Scientist: Which surface of the target does this minibinder cover? The target is a Coenzyme Q-binding protein COQ10 START domain-containing protein from Dimargaritaceae, or possibly one domain of it.

Target sequence: MLDWVSFSQEEFYNVVVDVAQYRHFVPWCTDSVVHGIPRESSAVCSVPEAKGTEISRCISHADLGIGFKAFKETYTSQVISESPWKVQAIAHDASIFRRLVTSWEFIPYTCIPPTTLARLSQRHIMNSKIHADYKCLVRFGIDFELNSVLYSQVADLFFNQVCKEMSHAFTSRCKQVYGQR

Starting binder: QKAIRYNIEIVILFPDDGDDADVFITFRKKDSKDNHDDDDEYQSFRFRINPKDVLDFVFEAASAFIIAFIILFL

Folding the sequences together gives this model.
Amino acid sequence: MLDWVSFSQEEFYNVVVDVAQYRHFVPWCTDSVVHGIPRESSAVCSVPEAKGTEISRCISHADLGIGFKAFKETYTSQVISESPWKVQAIAHDASIFRRLVTSWEFIPYTCIPPTTLARLSQRHIMNSKIHADYKCLVRFGIDFELNSVLYSQVADLFFNQVCKEMSHAFTSRCKQVYGQR
Amino acid sequence: QKAIRYNIEIVILFPDDGDDADVFITFRKKDSKDNHDDDDEYQSFRFRINPKDVLDFVFEAASAFIIAFIILFL
């Protein structure tokens, strides 16, 4: 069942690296076509927690489509994967974005630095002790720059309000859906 | 020209015992000209989620955040 995700590093990686399936489950994704022949090579993993582990790096390209109401845009991303640690998608000059980078990193518990867990605890009081009971850490990141100085200035003015509204919406939704157990 | 970079980071810790996963979300804004820590603006929060829902949540949250920025300019 693809809608049930195991907790292992490799199983998370295998779901995320399959970009061709995104149009079936990623919100607002209307098109996801992987094209060309992937280029594979041996490389040193770029994930710091992998501590220089040698991995298989694959570079491929995918056409991604985003649709929301009347808005529709298609762009090409370079997909770089480092099995089973990382999947990264890089797009330039796509719609309103000068640069859009999404990154997934999957870190087995034995590789998580204790300082990482301590830093997360400092930001929030955790209900239970930080302990060696975790199986996996998943890190998802989006980095972007807007295509226009005007867009950047407007986004800068509203950044805090957008973050507050999104934080409230996610907290409310999680309490409504999950926190009532 | 001066560019502002935006970053969203979601860190998810999956417990070994099948309990709920811990999710940490951080929003950052950076001036691309000078990338000092004191120039970073961020907000963060934490919550817990059933592990089976994590992938759906992450894609949903990332898409909603990106769409919110797009809507600001449409």

Colleague: It covers a target strand running from K135 to L146 and a largely hydrophobic surface beside it. The binder's first strand pairs with that strand, while its helix lies against target aromatics such as W28, W104 and F140. These structures and all binding effects, however plausible, are computed, not measured.

Scientist: Would you expect R28H+D53Q to help this binder engage the target?

Colleague: No, it is predicted to hinder engagement. On the binder's second strand, H28 removes a positive charge near target R123, but in the helix, Q53 gives up the contact with target Y178. That loss may outweigh any relief from repulsion, though the substitutions aren't separated. The starting binder remains the parent sequence.

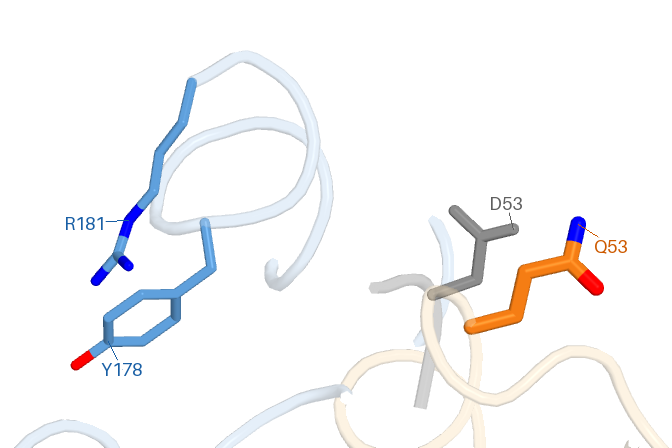
D53Q is shown near target Y178 and R181, with the old side chain gray, the new one orange and target residues blue. The close-ups each come from a single predicted structure, whose polar contacts are dashed; the discussion ignores those that don't recur across predictions.

Scientist: In what direction, if any, would E9F+R46D move binding?

Colleague: Downward, in the prediction. First-strand F9 touches target R139 as the glutamate did, but without a complementary charge. Third-strand D46 keeps target H124 and loses M126, perhaps because aspartate is too short.

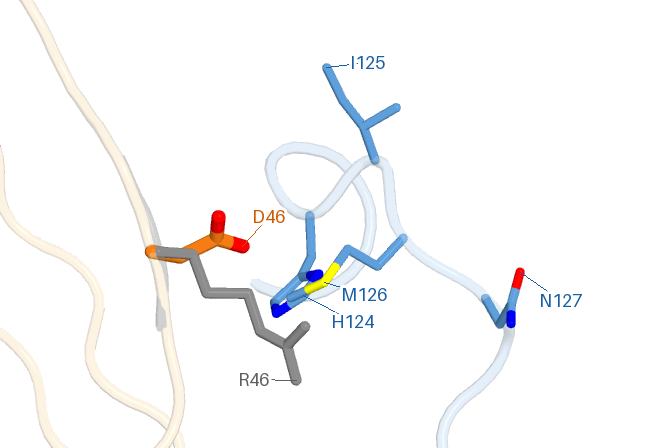
R46D is shown beside target H124 and M126.

Scientist: Evaluate Y6F+I12V+K29M: better binder, worse binder, or equivalent?

Colleague: A worse binder, as modelled. F6 and V12 preserve the first strand's backbone pairing, although F6 lacks the hydroxyl that bonded to the backbone of target S152 and D156. Second-strand M29 still touches target D156 and F159 but cannot form lysine's salt bridge to D156. Either polar loss could matter, judging from this variant alone.

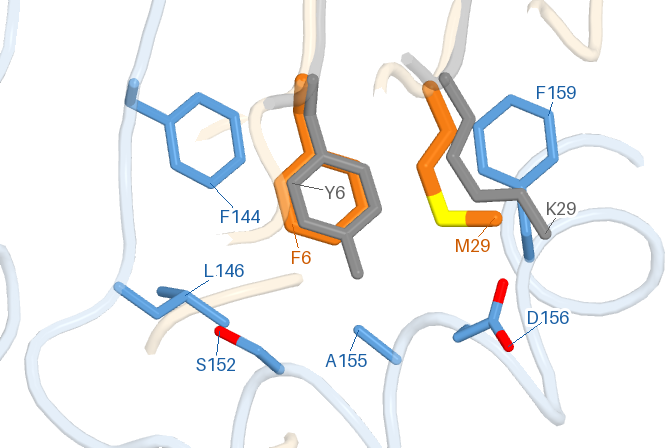
Y6F and K29M are shown with target F144, S152, D156 and F159.

Scientist: True or false: relative to the parent sequence, F14Y+F73Y would favor binding.

Colleague: False; predicted binding is about the same. First-strand Y14 keeps its backbone hydrogen bonds and its contact with target F12, exchanging V138 for F7 and C136. Near the helix end, Y73 keeps target Y151 and gains I96 but leaves L146, V154 and A155. The exchanges may balance, and neither substitution is kept.

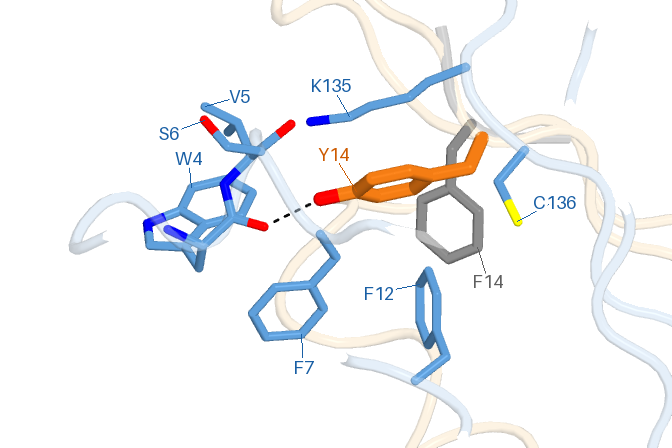
F14Y is shown among target F7, F12, K135 and C136.

Scientist: Tighter or looser binding after S44M+E60Q+F73T?

Colleague: Neither, really, by the prediction. Third-strand M44 settles against target H124, which serine only grazed. In the helix, Q60 trades a salt bridge with target R173 for contact with P27, and the smaller T73 retains only target A155. Gains may offset losses, and the parent sequence stays.

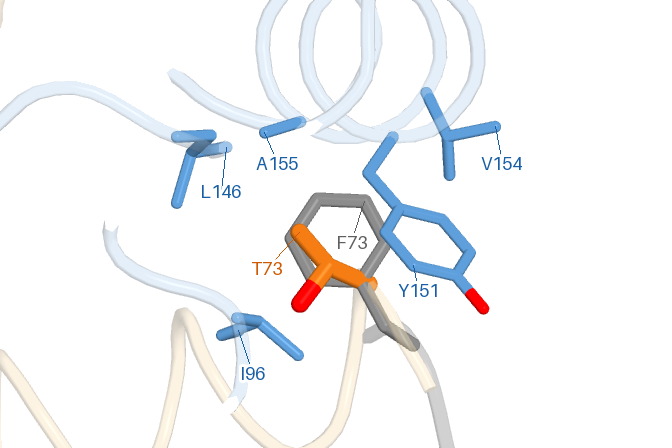
F73T is shown with target L146, Y151, V154 and A155.

Scientist: Would you expect L13F+V58H to help engagement?

Colleague: No, the prediction is that it hinders it. First-strand F13 adds target L120 to its neighbors. Helix residue H58 sits against target W104 and F140 as valine did, while binder L55 loses W104. A polar imidazole may suit that hydrophobic spot poorly, or the larger F13 may crowd binder F24, which loses target L120.

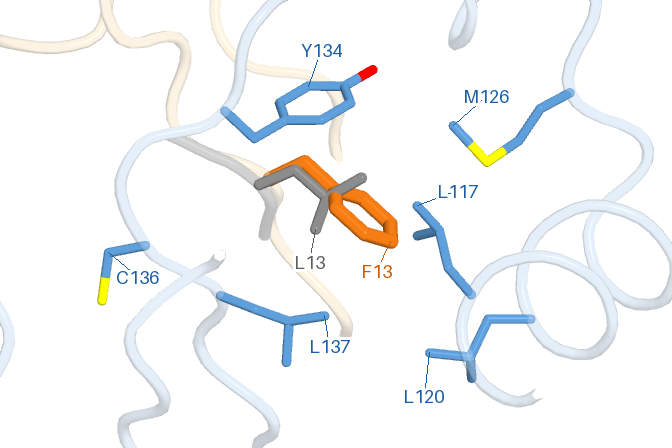
L13F is shown against target L117, L120, Y134 and L137.

Scientist: Which way, if any, would K2E+E41Y+L72F move binding?

Colleague: Computed binding stays put. Loop position 2 makes no lasting contact with either side chain. Loop residue Y41 reaches target C163, and helix residue F72 adds target V162 to F158, but binder R46 and L74 lose target M126 and F71, respectively. Packing seems merely redistributed, and nothing carries forward.

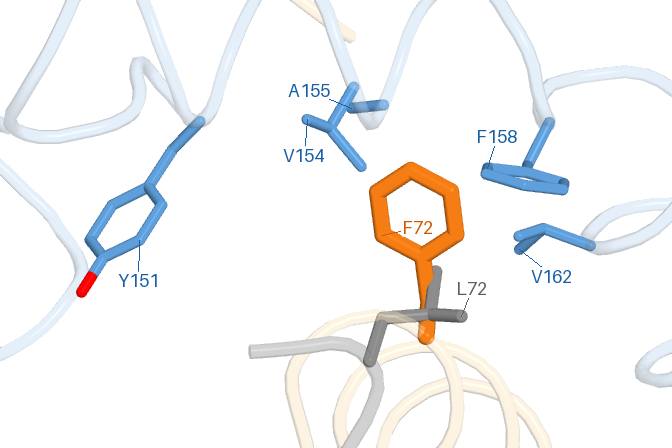
L72F is shown near target F158 and V162.

Scientist: How does Y6F+I12V rate: better, worse, or equivalent?

Colleague: A better binder, as predicted, and the new parent sequence. Both residues keep their backbone pairing, with target F144 and V138. F6 loses the hydroxyl's hydrogen bonds and target L146 but lies against D156, and binder R5 gains a salt bridge to target D143. Neither substitution can take sole credit. However, this pair did worse when K29M came with it, which implicates M29, probably through the missing salt bridge to target D156.

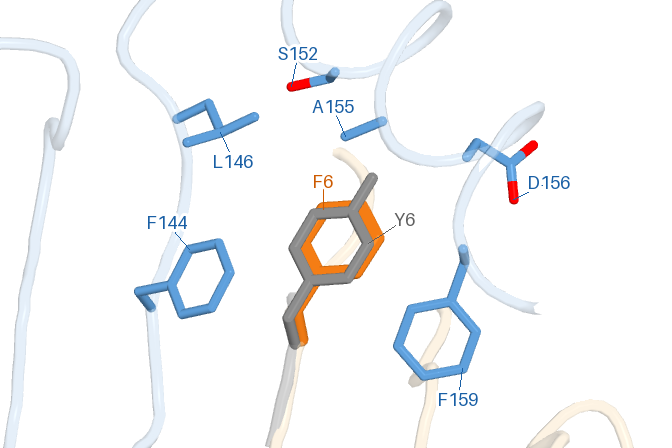
Y6F is shown with target F144, A155, D156 and F159.

Scientist: True or false: N7Q+I8L+I67V would improve on that parent sequence.

Colleague: True, in the prediction, and all three carry forward. On the first strand, Q7 hydrogen-bonds to target D143, whereas asparagine bonded to the backbone of I142. L8 preserves both pairing and packing with target I142. In the helix, V67 keeps target W28 but loses target I66 and F68. Glutamine's longer reach may help, though its contribution isn't isolated.

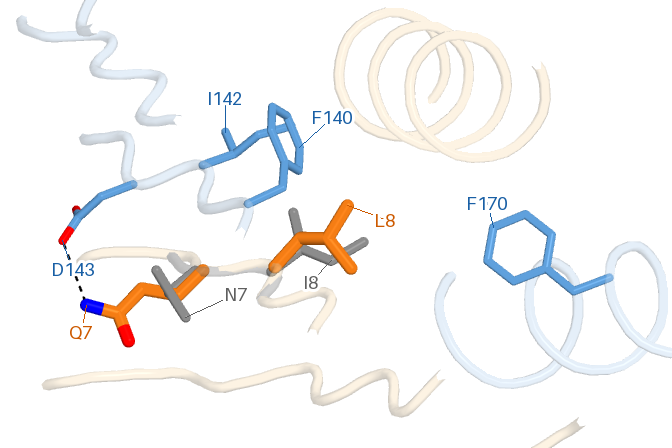
I8L and N7Q are shown beside target F140, I142 and D143.

Scientist: Tighter or looser after Y42D+S63L?

Colleague: Neither, as modelled, so the parent sequence stands. Third-strand D42 forms a salt bridge with target R123, where tyrosine had no stable partner. Helix residue L63 still meets target W28 but loses serine's hydrogen bond to the backbone of P27. One polar interaction may simply pay for the other.

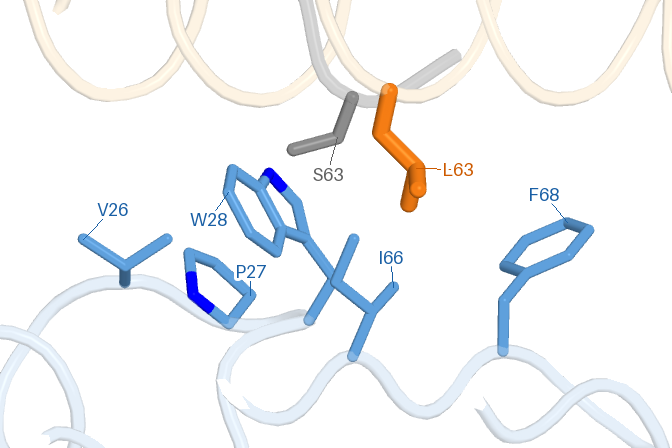
S63L is shown next to target P27 and W28.

Scientist: Should A3S+F45N help the binder engage?

Colleague: No, predicted engagement seems unaffected, and neither is retained. Loop residue S3 adds a hydrogen bond to target E145, which alanine only touched. Third-strand N45 hydrogen-bonds to target S167 instead of resting against it, and the backbone bond to target H124 disappears. The new bonds may barely repay the cost of shedding water.

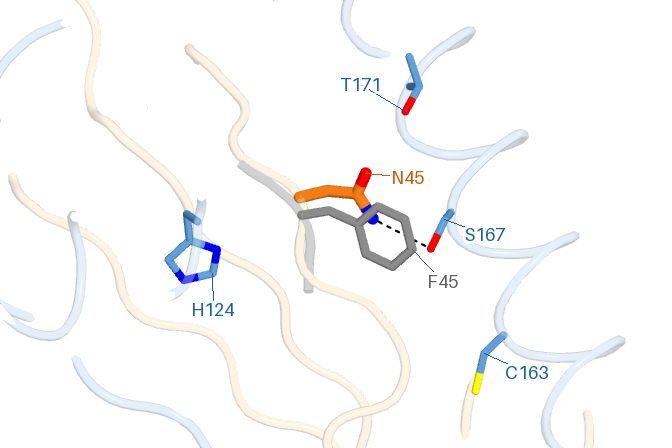
F45N is shown with target H124 and S167.

Scientist: In what direction, if any, would A3R+P51K shift binding?

Colleague: Upward, by the prediction, and both join the parent sequence. R3 lies against target R98 instead of E145, bringing like charges together. In the helix, K51 touches target F7 just as proline did. Binder R5 picks up target E145 and binder D16 picks up target Y134, but the contacts don't clearly explain the gain.

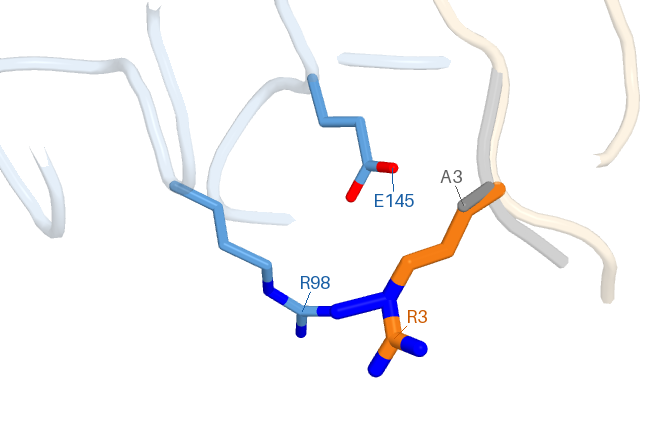
A3R is shown with target R98 and E145.

Scientist: Evaluate D16N+F24P: better, worse, or equivalent?

Colleague: A far worse binder in the prediction, with no reliable placement on the target. In the parent sequence, loop residue D16 pairs with the backbone of target D133, and second-strand F24 nestles among target L120, H124, M126 and I130. Proline removes that aromatic ring and a backbone hydrogen-bond donor, so it could disrupt the binder's own sheet.

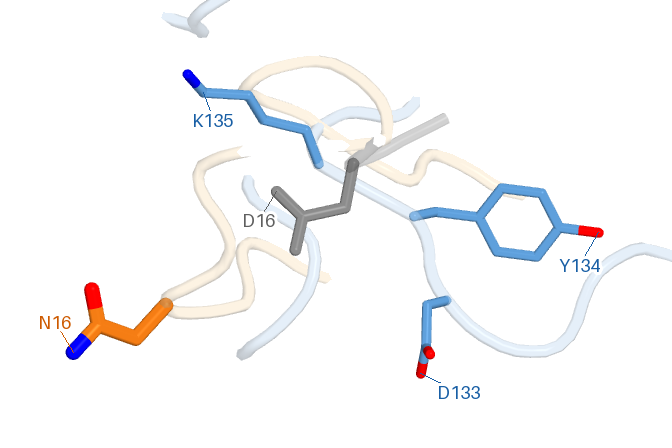
D16N is shown near target D133, Y134 and K135, with the variant overlaid on the parent sequence's pose.

Scientist: True or false: V11E+F24P would favor binding.

Colleague: False; it is expected to disfavor binding strongly, and again no trustworthy arrangement emerges. First-strand V11 normally touches target L120, L137 and R139, a partly greasy site that may resist glutamate. Still, the recurrence of F24P makes proline the common suspect.

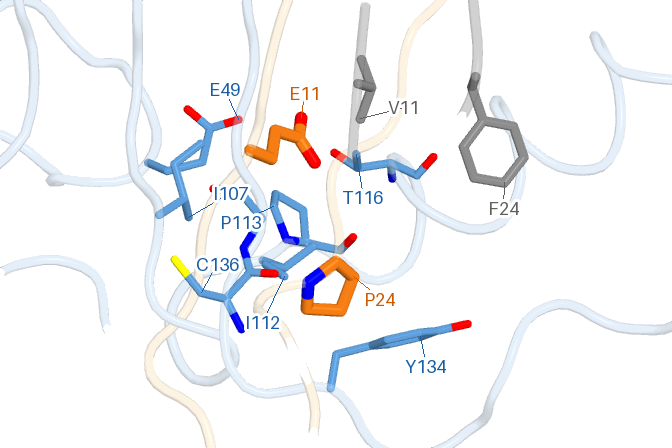
V11E and F24P are overlaid on the parent sequence's pose, with target residues including Y134, C136 and L137.

Scientist: Tighter or looser with D16N+D34S+F69A?

Colleague: Looser, as computed. N16 keeps the backbone pairing with target D133, and loop position 34 has no persistent contact either way. In the helix, A69 keeps target F144 and meets F97 and F158, but loses A155, F159 and V162. Removing the ring plausibly leaves that hydrophobic space underfilled.

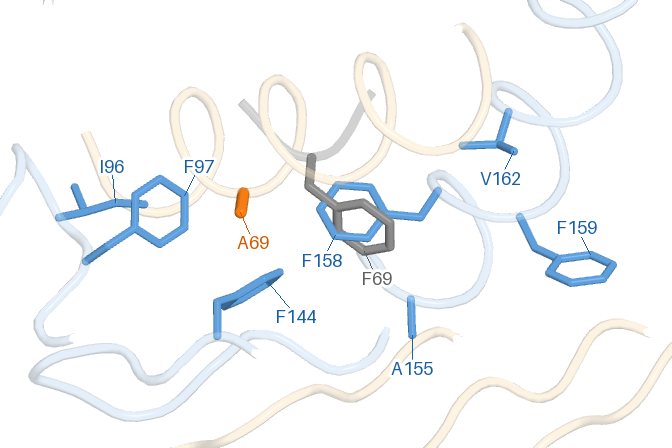
F69A is shown among target F144, A155, F159 and V162.

Scientist: Would you expect D16N+F24P+E60T to help engagement?

Colleague: No, it is predicted to hinder it severely, leaving the binder's position uncertain. Threonine cannot reproduce the salt bridge from binder E60 to target R173, but an earlier variant lost that bridge with little net change. D16N also allowed a defined complex when proline was absent. F24P is therefore the likeliest cause, though it never appears alone.

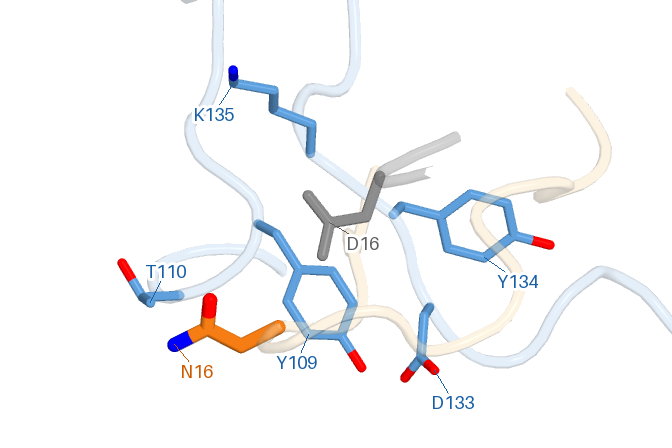
D16N is overlaid on the parent sequence's pose, with target Y109, T110, D133, Y134 and K135.

Scientist: Which design comes out best overall?

Colleague: The one carrying A3R+Y6F+N7Q+I8L+I12V+P51K+I67V. It is predicted to bind far better than the starting binder, with a confidently modelled interface.

Its sequence: QKRIRFQLEIVVLFPDDGDDADVFITFRKKDSKDNHDDDDEYQSFRFRINKKDVLDFVFEAASAFIVAFIILFL

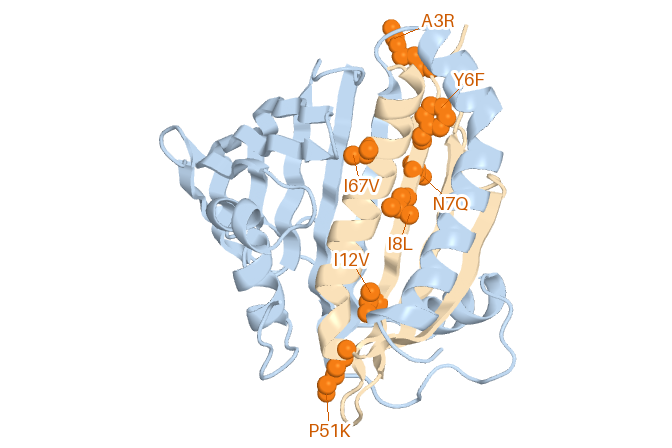
The whole final complex is shown with the target pale blue, the binder pale orange and side chains that differ from the start as orange spheres.

Scientist: So what does this target want from a binder?

Colleague: The predictions favor a strand whose backbone, at binder positions 6, 8, 10, 12 and 14, pairs with the target from F144 back to K135. Those positions carry hydrophobic side chains, with F6 and V12 favored together. Polar partners flank them: binder R5 and Q7 meet target D143, and binder K29 bridges to target D156. That lysine has the most direct support of any single choice.

They also favor a hydrophobic helix face, with binder V58 against target W104 and F140 and a large ring at binder 69, plus an aromatic at binder 24 beside target L120 and H124. These preferences are inferred from grouped substitutions, and R3 with K51 is favored for unclear reasons. Binder positions 45, 63, 72 and 73 appear more forgiving.

The predictions argue against proline at binder 24, a neutral replacement for K29 and, less certainly, a polar residue at 58 or a small one at 69.